Fitting a nanobody to a histidine kinase from Thermoclostridium stercorarium

A methionine in a short loop between helices was the landmark of this site on a Thermoclostridium stercorarium histidine kinase. The starting nanobody surrounded its flexible, nonpolar side chain with residues from CDR1 and CDR2, while CDR3 lay along the preceding helix. All structures and binding effects described here came from computation, with nothing measured.

Target sequence: MSSQSRLIQQKQSEQAYKRLMTSLSHDVKTPLASLVGYLEAVESKMVTGAEKEEYIRVAMEKAHHLKDFVTALFEWVKLDAGEQYFSF

Starting nanobody: QVQLVESGGGVVQAGGSLRLSCAASGSNVSILIMAWYRQAPGNVRRLVAAIIPETGRTNYEDSVRGRFTISRDNAENTVSLQMNSLKPEDTAIYYCNVRALDLDTLRVEDSWGQGTQVTVSS

The predicted pose of the binder on its target:
Amino acid sequence: MSSQSRLIQQKQSEQAYKRLMTSLSHDVKTPLASLVGYLEAVESKMVTGAEKEEYIRVAMEKAHHLKDFVTALFEWVKLDAGEQYFSF
Amino acid sequence: QVQLVESGGGVVQAGGSLRLSCAASGSNVSILIMAWYRQAPGNVRRLVAAIIPETGRTNYEDSVRGRFTISRDNAENTVSLQMNSLKPEDTAIYYCNVRALDLDTLRVEDSWGQGTQVTVSS
């Protein structure tokens, strides 16, 4: 295995990591933007009564999905970090 | 930051029509609300019409309902105000407003156009 071949494999691995980070960032930002959009509509008084309550319900639903995503990400990170060290 | 470029103002006779346009530009933002405000001499700036890109929901000041139509194009970066059956009391400086989430800082920010004069003569 030549030094050039090893460098090519390292660059390909770095590109795959960057694509993963971009995808994870998008998975957080999209529901966040939607959540904030619903709440801004309520705060700006564009919706009232039952429509306001529905907007708040949708925003809460998106917040719970985001919380679940973040929770799962932290559990995955803790398992990976635990394999590398375990100081108290 | 979103930068806004307004166009379409001018002088028109009562009963006439004008179309205002506002092009929004900015990187890594999510547009939450697009709106038009107006300010007549000696008065505060007041909401005329707004649209929520996420849902398509529109809202109008009572005095313009049925005469004005706010719309956003499919690219979601341009908002227009079609103003029909114009009256002298519609004379004002019209301002484009965009409320956006900056996806780098996660802050909600308002951006304003410089304003365009609409004058309706009798």

That methionine was target Met46. Residues are numbered sequentially along each chain, without an antibody numbering scheme. Each variant was built from and compared with the current lead, initially the starting nanobody.

L101K replaced a CDR3 leucine that rested against target Ala33. The variant ranked lower. It had no reliable pose, but a charged lysine plausibly made a poor partner for alanine's methyl group.

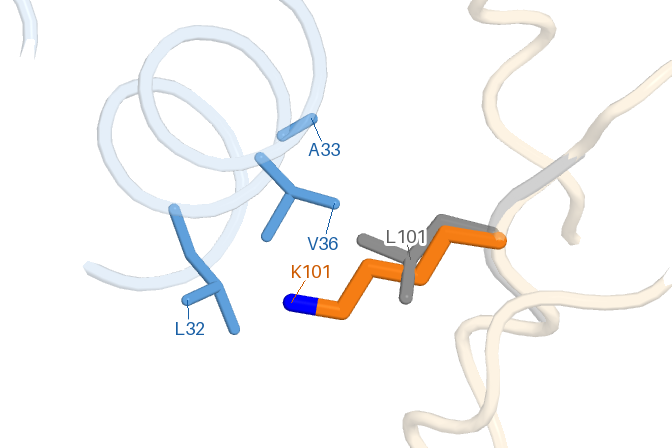
L101K overlaid on the earlier pose, with the old side chain gray, the new one orange, and target Leu32, Ala33 and Val36 blue. Dashes in these pictures mark polar contacts in a single prediction; the text goes by what most predictions agree on, which may be fewer bonds.

A50I enlarged a CDR2 alanine that touched target Met46, and was predicted to be deleterious. Its placement was uncertain; there may have been too little room for a branched side chain.

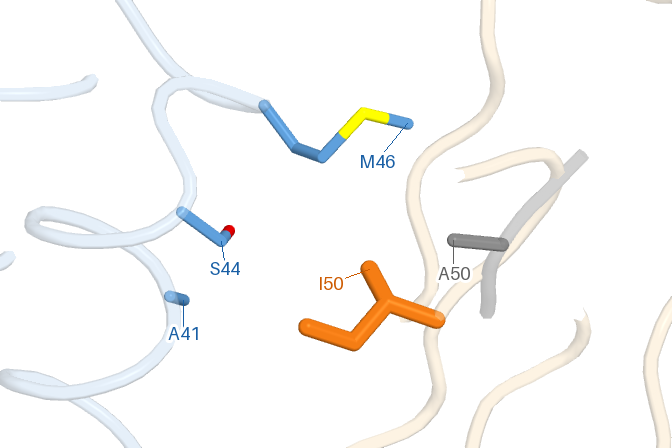
A50I beside target Ala41, Ser44 and Met46.

L106Y changed the CDR3 leucine lying against target Leu32. The prediction was essentially neutral, so the leucine stayed. Tyrosine made the same contact, its ring and hydroxyl apparently adding little.

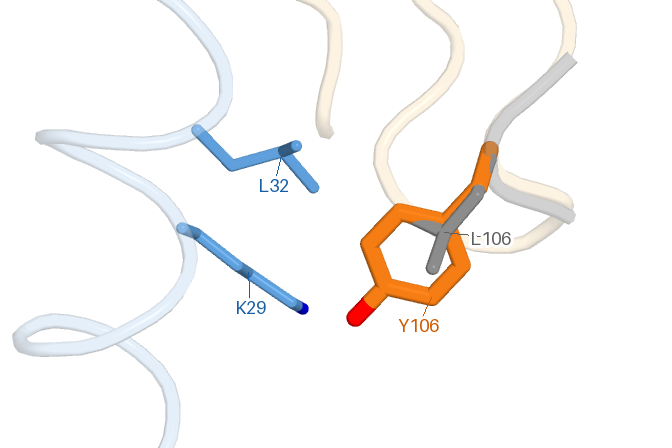
L106Y near target Lys29 and Leu32.

E54N altered a CDR2 glutamate that hydrogen-bonded to target Ser34 and leaned against both Ser34 and Tyr38. It came out behind in the prediction. No dependable pose emerged, though a shorter, still polar side chain might have covered that patch less well.

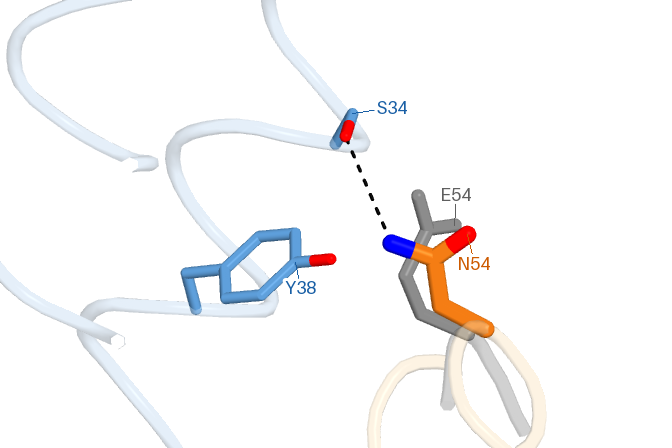
E54N beside target Ser34 and Tyr38.

R57I/T58I changed adjacent CDR2 residues. Arg57 had formed a salt bridge with target Glu51 and a hydrogen bond to the Met46 backbone, while Thr58 had no consistent contact. The pair ranked lower and could not be placed reliably. Losing the charge pair was a plausible cause, but neither substitution was tested alone.

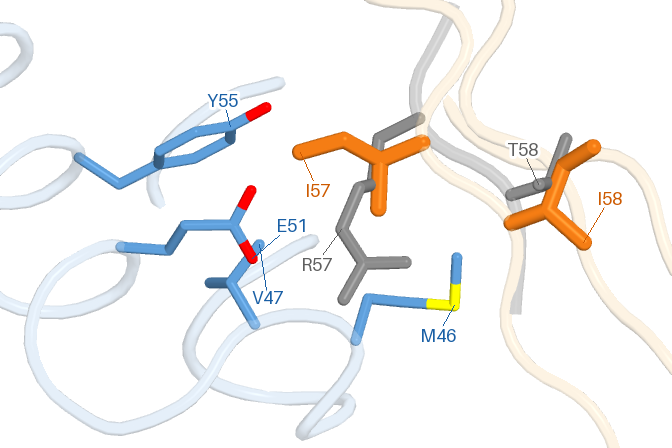
R57I/T58I with target Met46, Val47, Glu51 and Tyr55.

I52F replaced a CDR2 isoleucine that touched target Ala41 and Met46. It was predicted to bind better and became the current lead. Phenylalanine kept those partners and also reached target Gly37, Tyr38 and Tyr55. Nearby, binder Ile33 traded target Met46 for Ala41, and binder Arg57 picked up Val47. The flat ring probably filled space over the glycine, which has no side chain, while meeting the aromatic tyrosines.

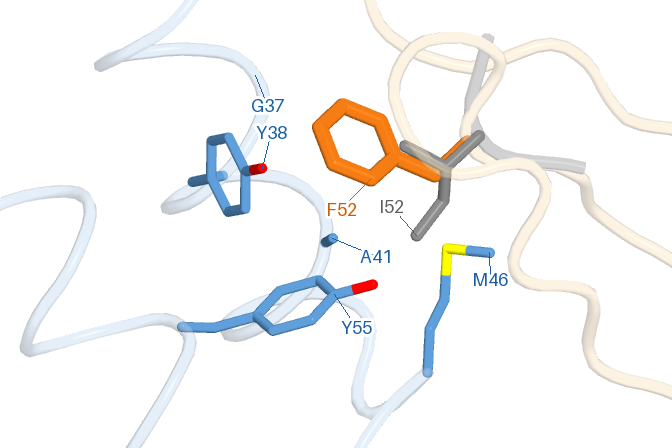
I52F among target Gly37, Tyr38, Ala41, Met46 and Tyr55.

R57K exchanged the arginine that engaged target Glu51, Val47 and the Met46 backbone. This variant ranked higher and was carried forward. Lysine kept the salt bridge and the Val47 contact, and lay against Met46 without the hydrogen bond. Positive charge on a flexible stalk seemed to matter more than that bond.

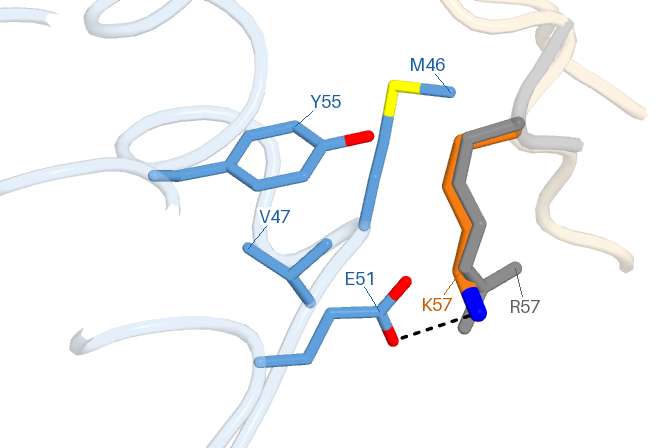
R57K with target Met46, Val47, Glu51 and Tyr55.

I51F/F52L changed binder Ile51, which only grazed target Met46, and Phe52, which spanned the pocket between Met46 and the tyrosines. The variant came out far behind in the prediction. Phe51 remained marginal, and Leu52 retained only target Ala41 and Met46. Binder Ile33 also lost Ala41, and Lys57 lost Met46. An underfilled pocket likely contributed, although the new ring may also have disturbed CDR2.

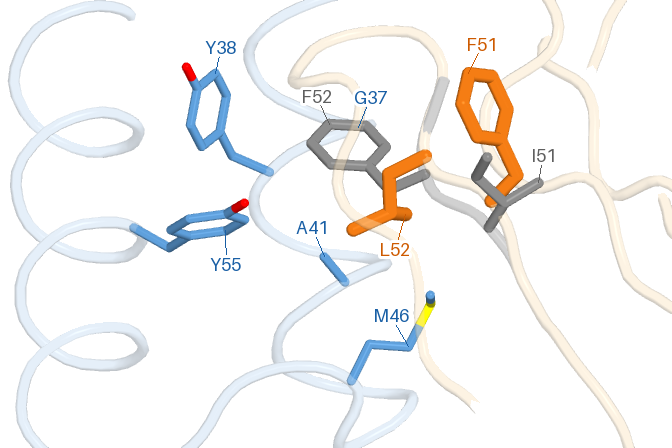
I51F/F52L near target Gly37, Tyr38, Ala41, Met46 and Tyr55.

P53T/N59R replaced a CDR2 proline with no lasting target contact and an asparagine that touched target Met46. The pair was predicted to be beneficial and joined the current lead. Thr53 stayed out of regular contact, while Arg59 lay along target Lys45 and Met46 and hydrogen-bonded to the Ser44 backbone. Packing was lost between binder Ile33, Thr55 and Lys57 and target Ala41, Tyr55 and Met46, respectively. Arginine's reach offered a likely explanation, but an effect of removing proline could not be excluded.

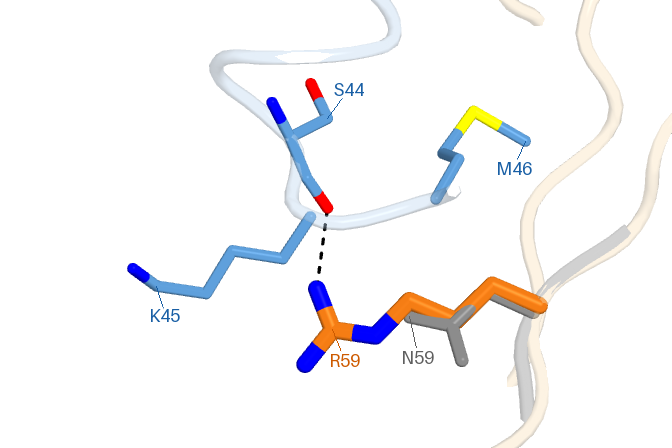
N59R beside target Ser44, Lys45 and Met46.

I33H changed the CDR1 isoleucine that by then sat against target Glu40 and Met46. It ranked far lower. Histidine kept only Met46, suggesting that a flat, polar ring fitted less well than a compact aliphatic group.

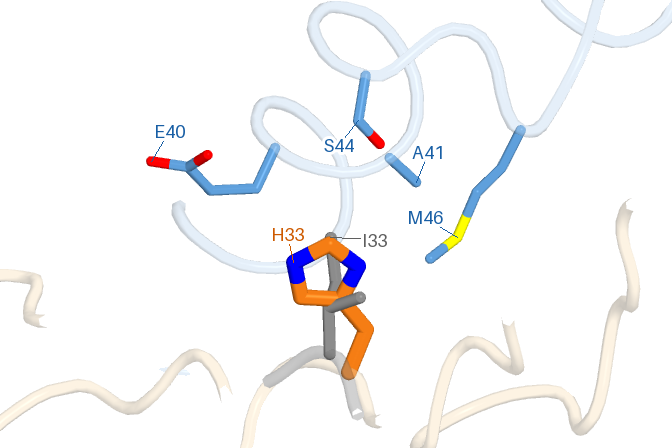
I33H with target Glu40, Ala41, Ser44 and Met46.

E54L revisited the glutamate that touched target Tyr38 and hydrogen-bonded to Ser34. It ranked about level and was not adopted. Leucine touched both residues without the hydrogen bond, so covering this patch may have counted for more than polar bonding.

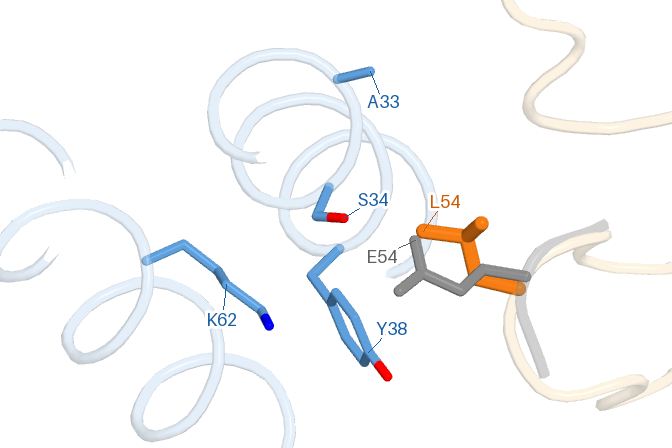
E54L near target Ala33, Ser34, Tyr38 and Lys62.

F52W/V108K altered the pocket phenylalanine and a CDR3 valine that brushed target Val36 and Glu40. The variant was predicted to bind far worse and gave no trustworthy pose. Tryptophan may have been too large, though the added charge could also have hurt.

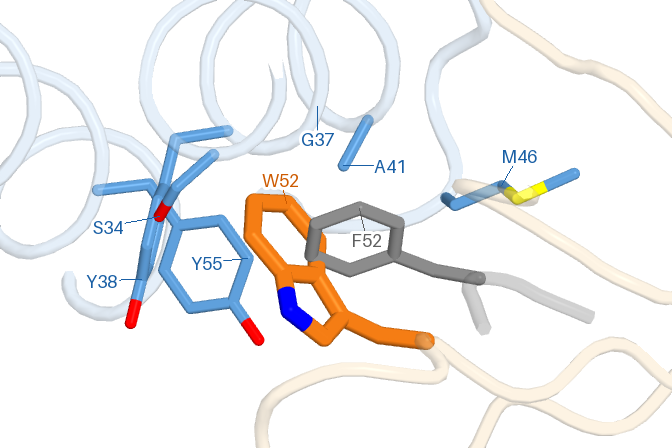
F52W among target Ser34, Gly37, Tyr38, Ala41, Met46 and Tyr55.

T55Y replaced the CDR2 threonine that rested on target Tyr38 and hydrogen-bonded to target Tyr55. It fell far behind in the prediction. Its contacts were unresolved, but a bulky ring probably crowded those tyrosines.

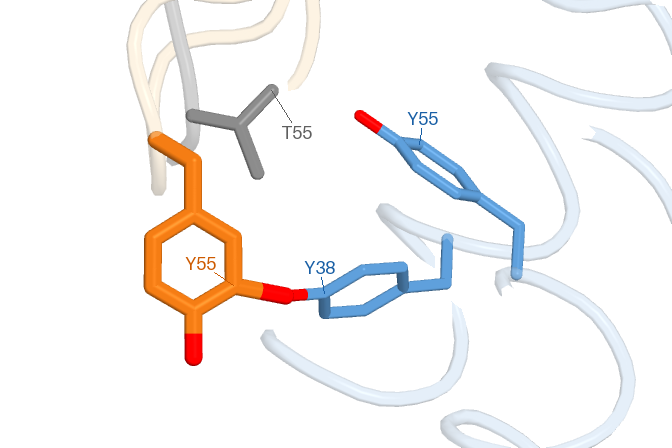
T55Y beside target Tyr38 and Tyr55.

I33W/R59S changed the isoleucine against target Glu40 and Met46, along with the arginine spanning Ser44 to Met46. The pair ranked much lower, with no clear binding arrangement. Crowding at binder position 33, lost reach at 59, or both could have been responsible.

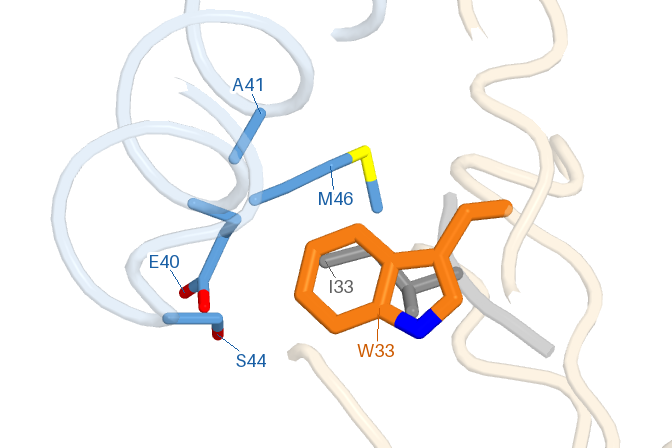
I33W with target Glu40, Ala41, Ser44 and Met46.

F52L, now alone, removed the ring contacting target Gly37, Tyr38, Ala41, Met46 and Tyr55. It was predicted to be deleterious. Leucine kept all of these except Tyr38, suggesting that the ring's reach to that tyrosine was useful. The drop was smaller than for I51F/F52L, although the current lead had changed in between.

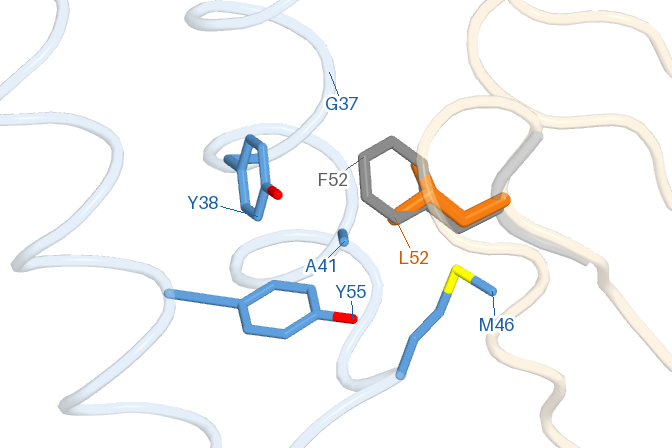
F52L among target Gly37, Tyr38, Ala41, Met46 and Tyr55.

F52N/R59N put asparagine in place of both the pocket phenylalanine and the arginine bonded to the target Ser44 backbone. The variant ranked far lower and lacked a credible pose. Short polar side chains presumably gave up packing around target Met46, but their separate effects were unknown.

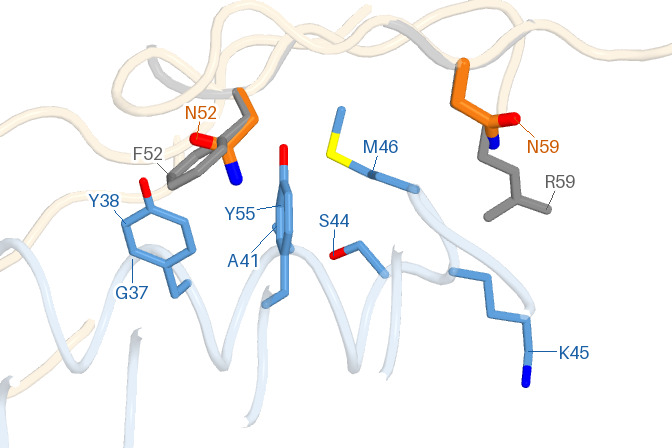
F52N/R59N overlaid on the earlier pose, with target Gly37, Tyr38, Ala41, Ser44, Lys45, Met46 and Tyr55.

R59F changed only the arginine that engaged target Ser44, Lys45 and Met46. It was predicted to bind worse. Phenylalanine kept just Met46, although binder Arg99 gained a hydrogen bond to Ser44. Bulk apparently could not replace a long side chain able to donate a hydrogen bond.

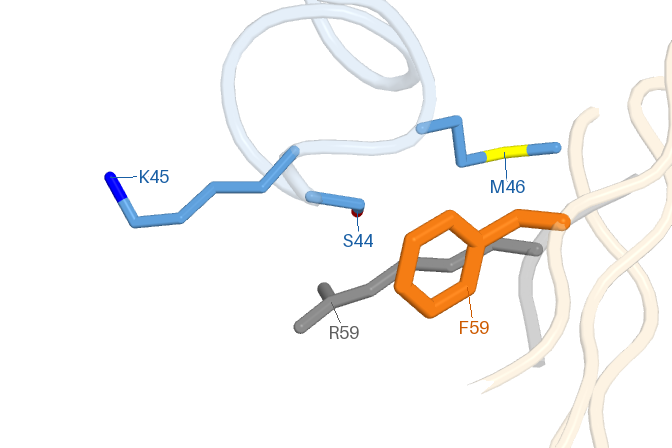
R59F beside target Ser44, Lys45 and Met46.

The best design overall carried I52F/P53T/R57K/N59R, all in CDR2. It ranked far above the start, and its interface was predicted with moderate confidence.

Final nanobody: QVQLVESGGGVVQAGGSLRLSCAASGSNVSILIMAWYRQAPGNVRRLVAAIFTETGKTRYEDSVRGRFTISRDNAENTVSLQMNSLKPEDTAIYYCNVRALDLDTLRVEDSWGQGTQVTVSS

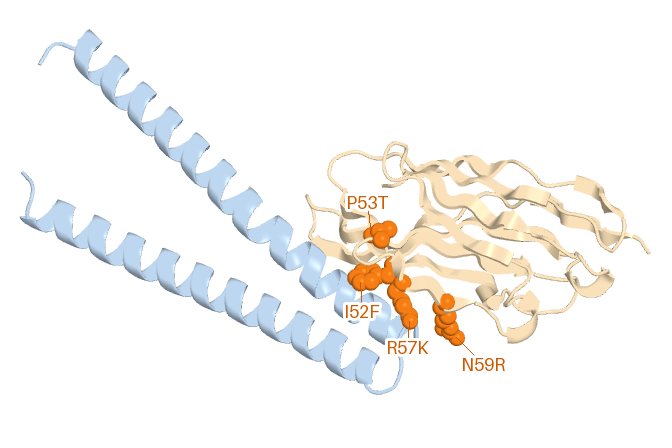
The final complex, with the target pale blue, the binder pale orange and the side chains changed by I52F/P53T/R57K/N59R as orange spheres.

The predictions favored a binder that enclosed target Met46 and filled the pocket beside it. That meant phenylalanine at binder position 52, lysine at 57 opposite target Glu51, and arginine at 59 reaching the target Ser44 backbone. Binder Thr53 accompanied that arginine, with no established benefit of its own.

Around these, the predictions favored keeping binder Ile33 aliphatic, Ala50 and Thr55 small, and Leu101 nonpolar. Binder Arg99 retained a salt bridge to target Glu40 but was never varied. Leucine at binder position 54 and tyrosine at 106 were tolerated without gain. The substitutions to avoid, as modelled, were extra bulk at 50 or 55, histidine at 33, asparagine at 54, lysine at 101, and those that gave up the phenyl ring at 52 or the long hydrogen-bond donor at 59.